Target, the carrier domain-containing protein from Pseudoalteromonas rubra: MKSEIENLPFYRVLCEAIENVQAESLSVFTSLESEDDLHNMSIQRLGLDSVQIFELVGNIEDLFSITLSDAQVFECKTLGELRSLCEENGVC

Starting antibody Fv, numbered sequentially along each chain: VH: QVQLVETGGGLVQPGGSLRLSCEASEINIRDYYMTWVRQAPGKGLEWVSLIDLLGKTYLSDSLKGRFTVSRDNSKNTMNLEMNSLRAGDTAVYYCARNFSPYNFGLDVWGQGTTVTVSS VL: AIQLTQSPSSLSASVGDRVTITCQATHDVSSDLNWYQQKPGKAPKLLIYDADVLHTGVPSRFSGSGFGTTFTFTISSLQPEDIATYFCHQYYDYRSIFGPGTKVEIK

Predicted complex (target, then binder):
């Protein structure tokens, strides 16, 4: 893991949100080399089922103090797209 | 432990009808995309239908007009209504859970229920 | 029409052998390709999703690879309990398509 990724606010929030749902999923991030690797990662590689995805989204909403539409979230395929959706909804 | 149990299979004459049910335990069926798959004796797997989180239904093109899929959240069941049955509909019918809205892998399957259409 | 093919249709190998199965899609499915094991008289079991990710609890001797139209499923060291039919599966536009299956037997 590169330290530059660890300092991204989105990455920190994402990791906290995942940890509260299934800490084992954080292992997918151990081999990241760049911000592009993070953003191109498919959401399905987190290994979360449908209910866990609802919990993850709720955690992200709470941590960023935003509201996300379920329909828009399910249109995201990558973590980069999820970050962009958060930014569109008020995250700087 | 998450379980899916199919019921309603049996022997039926051509042109007849059957209603299959898939009851889920340990999960709320409304939280998942759900799928019907069938397998004729000695053959491969054939997709039948899907119902999404909003209750929208999708059927195999060859089955449209004969089969209808639905969900009853209060009974925690998915149903398959089969009409105008033909010999080619003879199969084991499985219900299965799609893992997530992002992952259409079918990670939980029922034991299947057998439909036999005798000519 | 979207179709999947698998090769070989059947194979026979010894315990400990490396077994390889190929799945070919008619159009680019990116990495959205899953693999299932089905033992006689049983429902299928999900082994691999997203081309190369092992589902929880699946032994590490199973692996997958591929992108686009050509995918490979491998058993690194065949075990007696691996006798089964193996299916590839893709999702496209709400529709699931399954490959015809590959039957694996022990010599």
């Amino acid at each position: 893991m590169k330290s530059e990724i660890e300092n991204l606010p989105f990455y920190r929030v994402l990791c906290e949100a995942i940890e509260n749902v299934q800490a084992e999923s954080l292992s997918v991030f151990t081999s990241l080399e760049s911000e592009d690797d993070l953003h191109n990662m498919s959401i399905q590689r987190l290994g979360l089922d449908s209910v866990q995805i609802f919990e993850l989204v709720g955690n992200i909403e709470d941590l960023f103090s935003i509201t996300l539409s379920d329909a828009q979230v399910f249109e995201c395929k990558t973590l980069g797209e999820l970050r962009s959706l958060c930014e569109e909804n008020g995250v700087c | 432990q998450v379980q899916l149990v199919e019921t309603g299979g049996g022997l039926v004459q051509p042109g007849g009808s059957l209603r299959l049910s898939c009851e889920a335990s340990e999960i709320n069926i409304r939280d998942y995309y759900m799928t019907w798959v069938r397998q004729a004796p000695g053959k491969g797997l054939e997709w039948v239908s899907l119902i999404d989180l909003l209750g929208k239904t999708y059927l195999s093109d060859s089955l449209k007009g004969r089969f209808t899929v639905s969900r009853d959240n209060s009974k925690n069941t998915m149903n398959l209504e089969m009409n105008s049955l033909r010999a080619g509909d003879t199969a084991v019918y499985y219900c299965a859970r799609n893992f997530s809205p992002y992952n259409f892998g079918l990670d939980v399957w029922g034991q299947g229920t057998t439909v036999t259409v005798s000519s | 029409a979207i179709q999947l093919t698998q090769s070989p249709s059947s194979l026979s190998a010894s315990v400990g052998d490396r077994v390889t199965i190929t799945c070919q899609a008619t159009h680019d499915v990116s990495s959205d390709l899953n693999w299932y094991q089905q033992k006689p008289g049983k429902a299928p079991k999900l082994l691999i999703y997203d081309a190369d990710v092992l589902h929880t609890g699946v032994p590490s001797r199973f692996s997958g690879s591929g992108f686009g139209t050509t995918f490979t499923f491998t058993i690194s060291s065949l075990q007696p309990e691996d006798i089964a039919t193996y299916f590839c599966h893709q999702y496209y536009d709400y529709r699931s398509i399954f490959g015809p299956g590959t039957k694996v037997e022990i010599k």

All structures and binding effects here are computed rather than measured, and they may be mistaken.

## Trial 1: H:Y32F+H:F99P

Both replacements are in the binder's heavy chain (H:, with L: marking the light chain and target residues unprefixed). H:Y32, in CDR-H1, hydrogen-bonds to D49 and rests against D49, S50 and V51. H:F99, in CDR-H3, covers G47, L48 and D49, and its backbone hydrogen-bonds to that of S50.

The predicted verdict on H:Y32F+H:F99P is a large loss, so the starting Fv remains the working design. The variant has no reliable modelled placement. Phenylalanine lacks the tyrosine hydroxyl, while proline restricts the backbone and removes its amide hydrogen, so either could break a hydrogen bond.

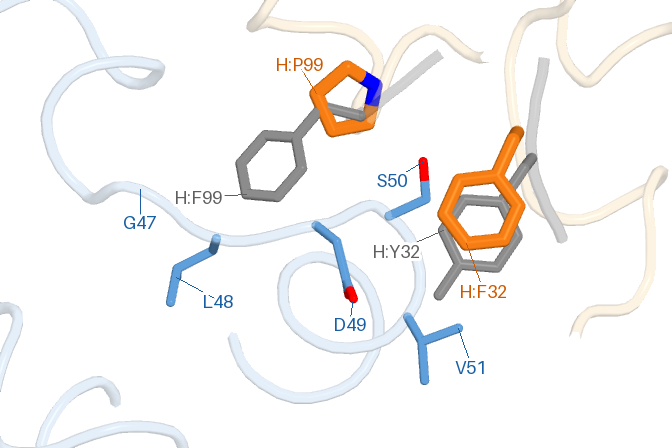
H:F99P and H:Y32F beside target G47 to V51, with old side chains gray, new ones orange and target residues blue. These views use one predicted model apiece and draw its polar contacts as dashes; a bond that most other predictions lack is treated as absent in the text.

## Trial 2: H:L53H+H:P101N

H:L53, in CDR-H2, leans on the rings of F54 and F74. H:P101, in CDR-H3, meets S50 and F74.

H:L53H+H:P101N is computed to bind far more weakly than the working design and is dropped. Its contacts are uncertain. Both replacements bring polar groups to an aromatic patch, where they probably shed water without finding hydrogen-bond partners.

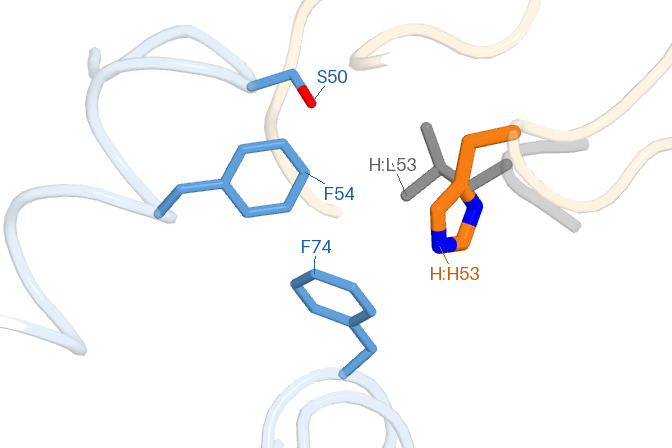
H:L53H, overlaid on the earlier design's pose, with target S50, F54 and F74.

## Trial 3: L:Y49F+L:V53D

The framework residue L:Y49 only grazes Q44 and G47, while L:V53, in CDR-L2, sits against R45.

Against the working design, L:Y49F+L:V53D is predicted to make a much poorer binder, and it is set aside. No trustworthy complex shows why. An aspartate might pair with R45, but this one joins L:D50 and L:D52 and may crowd the loop with negative charge. The lost tyrosine hydroxyl could also matter.

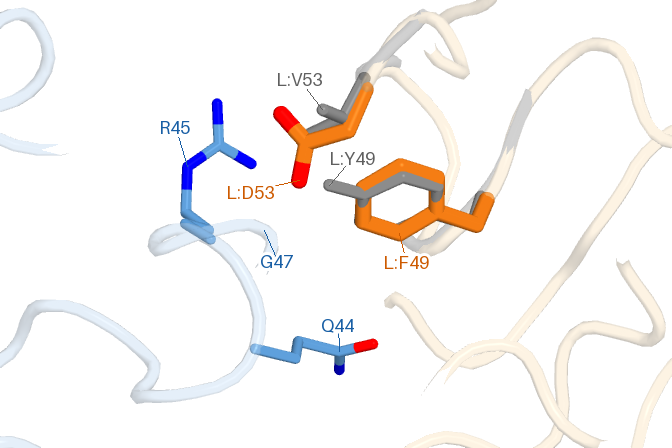
L:Y49F+L:V53D, overlaid on the earlier design's pose, with target Q44, R45 and G47.

## Trial 4: H:Y32L+H:F99W+L:D50G

Between them, H:Y32 and H:F99 cover the target from G47 to V51. L:D50, in CDR-L2, hydrogen-bonds to Q44 and forms a salt bridge with R45.

Following H:Y32L+H:F99W+L:D50G, the binder is expected to hold the target far less tightly, and none of the three is kept. The binding mode is unresolved. Tryptophan may be too bulky, leucine cannot reproduce the hydrogen bond to D49, and glycine gives up the polar links to Q44 and R45.

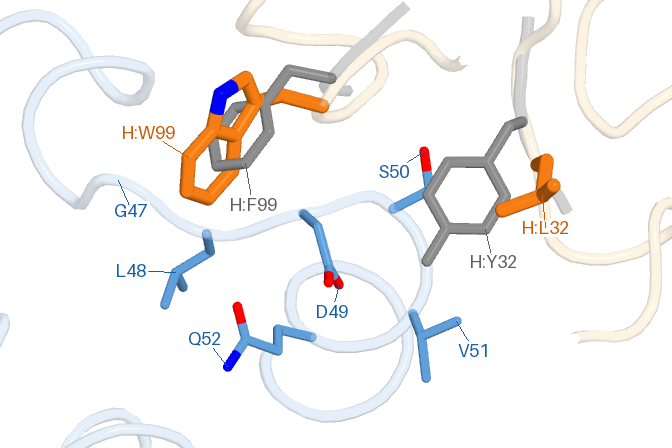
H:F99W and H:Y32L with the target stretch from G47 to Q52.

## Trial 5: L:D32E

L:D32, in CDR-L1, hydrogen-bonds to Q44. Glutamate keeps the charge and adds one methylene.

In the prediction, L:D32E seems to hurt binding, so the aspartate stays. The variant cannot be placed with confidence, but the longer, more flexible side chain plausibly overshoots the spot where a carboxylate best meets Q44.

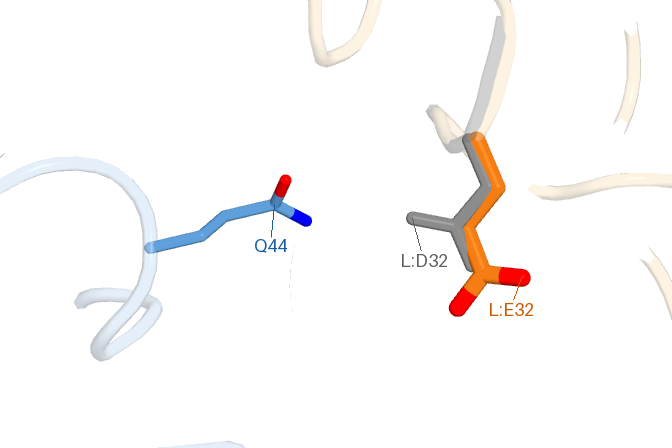
L:D32E, overlaid on the earlier design's pose, with target Q44.

## Trial 6: H:D31L+H:F99M

H:D31, in CDR-H1, touches V51 and F54 and makes a backbone hydrogen bond to S50. H:F99 lies along G47, L48 and D49 and also bonds to S50.

For the H:D31L+H:F99M variant, the predicted strength of binding grows, and it becomes the working design. Both bonds to S50 survive. H:L31 contacts F54, and H:M99 contacts G47 and D49 but not L48. Leucine probably suits the F54 ring better than a charged group does, and flexible methionine may follow the loop more easily, although their contributions cannot be separated.

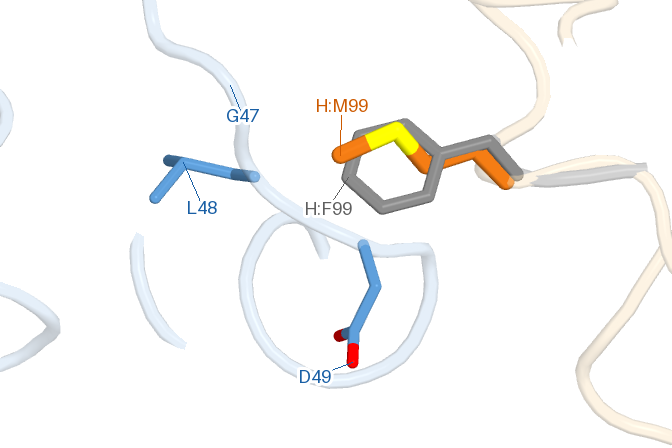
H:F99M with target G47, L48 and D49.

## Trial 7: H:L31N+H:Y102G+L:D52G

H:Y102, in CDR-H3, nestles among I43, Q44, I53, V73, F74 and C76 and hydrogen-bonds to the V73 backbone. H:L31 rests on F54, and L:D52, in CDR-L2, forms a salt bridge with R45.

The computed verdict on H:L31N+H:Y102G+L:D52G is a large loss, leaving the working design unchanged. No dependable pose emerges. Glycine at H:102 would leave a hydrophobic pocket empty, a likely cause, but the missing salt bridge and the polar residue beside F54 may share the blame.

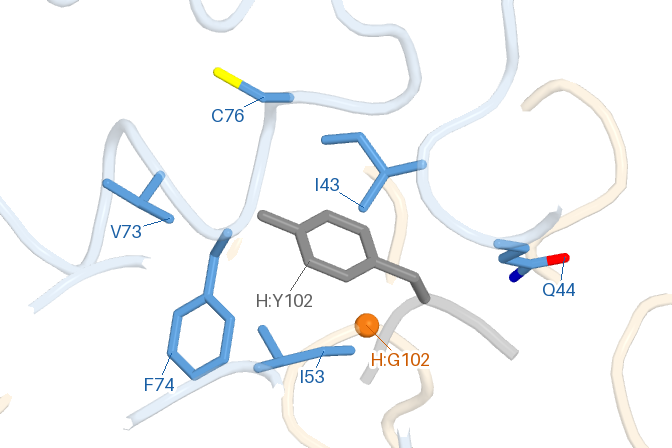
H:Y102G with target I43, Q44, I53, V73, F74 and C76.

## Trial 8: H:S100H

H:S100 is a small CDR-H3 residue tucked against D49 and S50.

Much weaker binding is computed for H:S100H, and serine is retained. The new contacts are unclear, but an imidazole ring probably needs more room than exists where CDR-H3 runs so close to the target backbone.

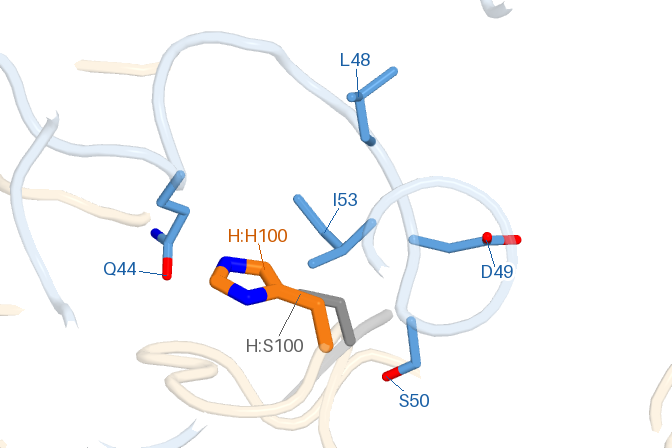
H:S100H with target Q44, L48, D49, S50 and I53.

## Trial 9: L:D50Y

This replacement exchanges L:D50, with its hydrogen bond to Q44 and salt bridge to R45, for a neutral aromatic residue.

Against the working design, L:D50Y is predicted to make a better binder, and it is carried forward. The tyrosine lies across S42, Q44 and R45, while H:Y102 trades its packing against Q44 for a backbone hydrogen bond to it. Broad ring contact apparently outweighs the salt bridge, perhaps because L:D52 already offers R45 a countercharge.

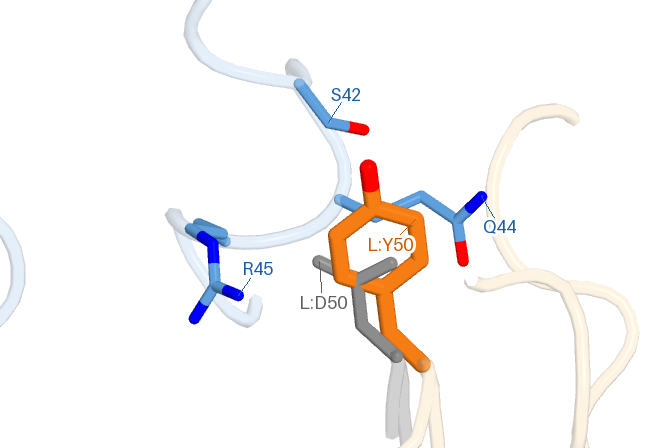
L:D50Y with target S42, Q44 and R45.

## Trial 10: H:S100G

H:S100 now touches D49, and glycine removes its side chain altogether.

Following H:S100G, the binder is expected to grip the target far less tightly, so the replacement is discarded. The model settles on no clear arrangement. Glycine may loosen CDR-H3 as well as losing contact. Taken with the histidine result, this suggests that the position needs a side chain, but a small one.

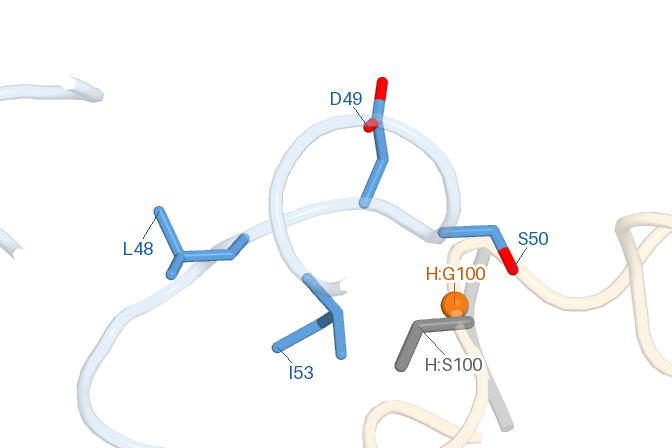
H:S100G with target L48, D49, S50 and I53.

## Trial 11: H:Y32H+H:L53K+H:S100D

H:Y32 contacts D49, S50 and V51, H:L53 contacts F54 and F74, and H:S100 adjoins D49.

As modelled, H:Y32H+H:L53K+H:S100D seems to hurt binding badly and is not adopted. Without a credible pose, the reasons are conjecture. Aspartate may repel D49, lysine puts a charge beside nonpolar rings, and histidine covers less surface than tyrosine.

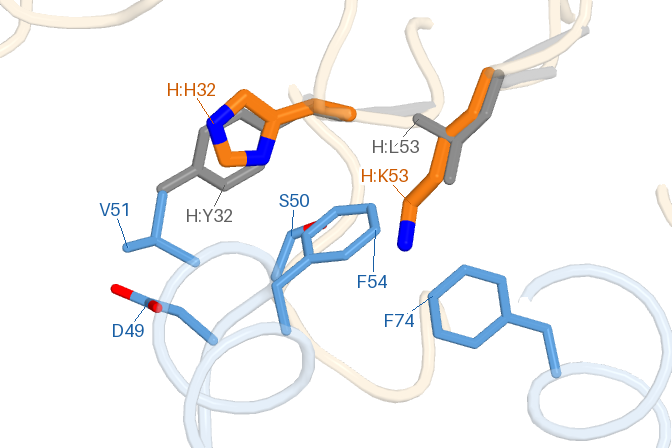
H:L53K and H:Y32H, overlaid on the earlier design's pose, with target D49, S50, V51, F54 and F74.

## Trial 12: L:D32P

L:D32 still hydrogen-bonds to Q44 in the working design, and here it becomes proline.

For the L:D32P variant, the predicted strength of binding shrinks sharply, and the aspartate is kept. The variant's position on the target is uncertain. Proline's side chain cannot make that hydrogen bond, and its ring may also distort CDR-L1.

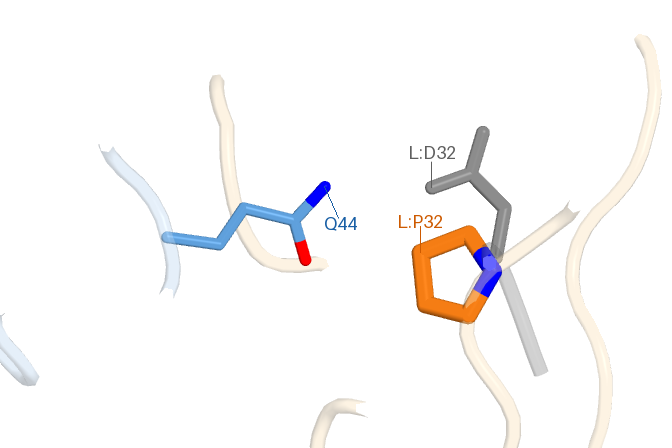
L:D32P with target Q44.

## Trial 13: H:R30S+H:Y102M+H:L106M

Neither H:R30, in CDR-H1, nor H:L106, in CDR-H3, touches the target consistently. H:Y102 fills the pocket of I43, I53, V73 and F74, bonding to the V73 backbone and, through its own backbone, to Q44.

The predicted verdict on H:R30S+H:Y102M+H:L106M is a gain, and all three enter the working design. H:M102 keeps the pocket contacts and the Q44 bond but loses the V73 bond. H:S30 and H:M106 make no lasting contact. Elsewhere, H:N103 gains a hydrogen bond to Q44, L:Y50 gains one to S42, and L:Y49 meets G47 as H:M99 leaves it. Nonpolar filling seems to be enough for the pocket, and the interface may settle more favorably, though no single replacement can be credited.

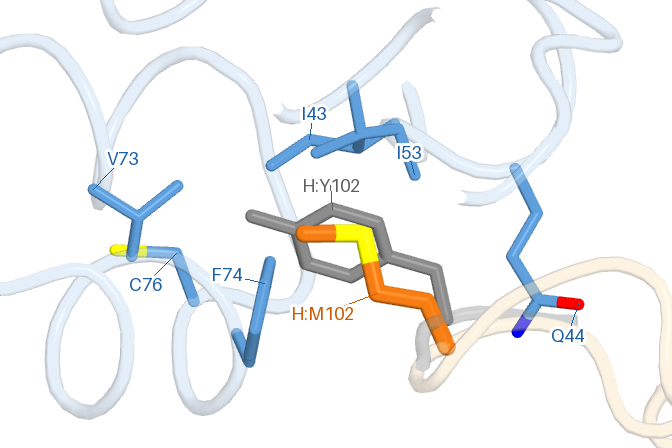
H:Y102M with target I43, Q44, I53, V73, F74 and C76.

## Trial 14: L:Y50D

L:Y50 spans S42, Q44 and R45 and hydrogen-bonds to S42. This replacement restores the starting aspartate.

L:Y50D is computed to bind far more weakly, so tyrosine stays. No firm model shows whether the old salt bridge returns. The result agrees with trial 9 and suggests that this surface rewards a ring more than another negative charge.

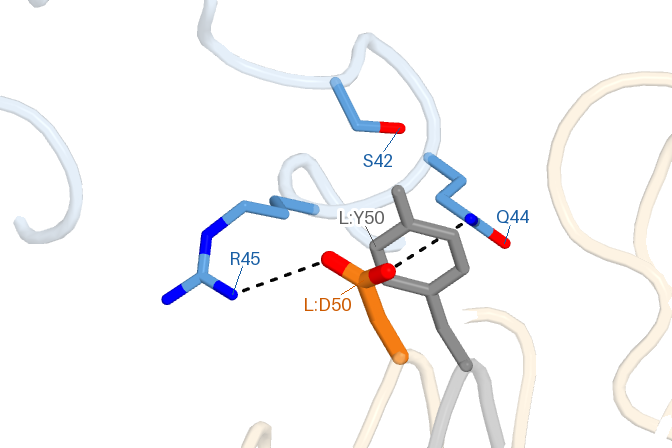
L:Y50D with target S42, Q44 and R45.

## Trial 15: H:M102F+L:Y50H+L:Y91F

H:M102 occupies the hydrophobic pocket, L:Y50 covers S42, Q44 and R45, and L:Y91, in CDR-L3, touches and hydrogen-bonds to Q44.

Against the working design, H:M102F+L:Y50H+L:Y91F is predicted to make a better binder, and it is adopted. H:F102 retains the pocket contacts and the backbone bond to Q44. L:H50 covers the same residues as tyrosine without the S42 bond, and L:F91 has no persistent contact. H:M99 regains G47 from L:Y49 and L:V53 meets R45, while H:Y32 leaves D49 and H:N103 loses its Q44 bond. A rigid ring may fill the pocket better, but with hydrogen bonds lost, the contacts do not fully explain the gain.

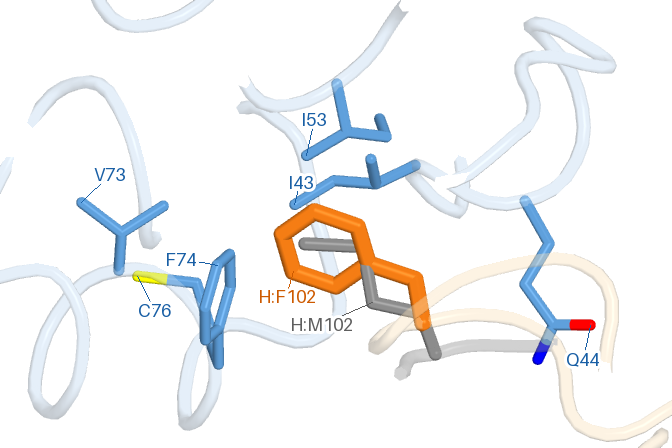
H:M102F with target I43, Q44, I53, V73, F74 and C76.

## The resulting design

The best design overall is that of trial 15: VH: QVQLVETGGGLVQPGGSLRLSCEASEINISLYYMTWVRQAPGKGLEWVSLIDLLGKTYLSDSLKGRFTVSRDNSKNTMNLEMNSLRAGDTAVYYCARNMSPFNFGMDVWGQGTTVTVSS VL: AIQLTQSPSSLSASVGDRVTITCQATHDVSSDLNWYQQKPGKAPKLLIYHADVLHTGVPSRFSGSGFGTTFTFTISSLQPEDIATYFCHQFYDYRSIFGPGTKVEIK

It carries H:R30S+H:D31L+H:F99M+H:Y102F+H:L106M+L:D50H+L:Y91F. It is predicted to bind far better than the starting Fv, and its interface is modelled with confidence.

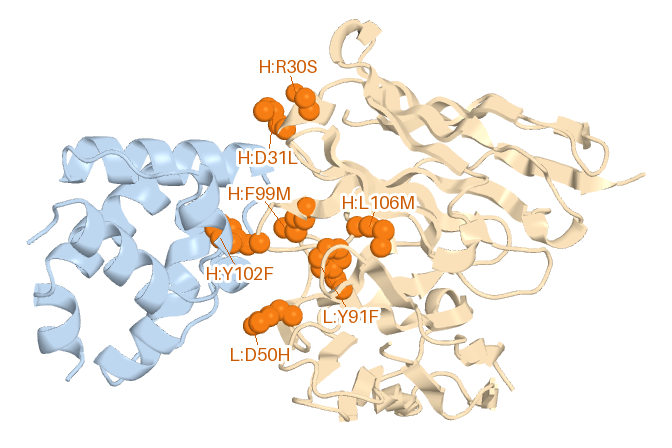
The final complex, with the target pale blue, the binder pale orange and side chains that differ from the start as orange spheres.

## What the predictions favor

The predictions favor a large hydrophobic side chain at H:102, in the pocket formed by I43, I53, V73 and F74. Phenylalanine and methionine both appear in improved designs, so the tyrosine hydroxyl looks dispensable. Around F54 and F74 they favor nonpolar residues, namely H:L31, H:L53 and H:P101. Along G47 to V51 they favor H:Y32, H:M99 and the small H:S100, with the backbone bonds from H:31 and H:99 to S50 intact.

On the light chain, they favor the short aspartate L:D32 for Q44 and a ring at L:50 across S42, Q44 and R45, with L:D52 and L:V53 kept beside R45.

The clearest things to avoid, each predicted to weaken binding on its own, are histidine or glycine at H:100, glutamate or proline at L:32, and aspartate at L:50. Combined replacements also warn, less firmly, against emptying the pocket, putting polar groups on the aromatic patch, placing proline or tryptophan at H:99, and adding negative charge at H:100 or L:53.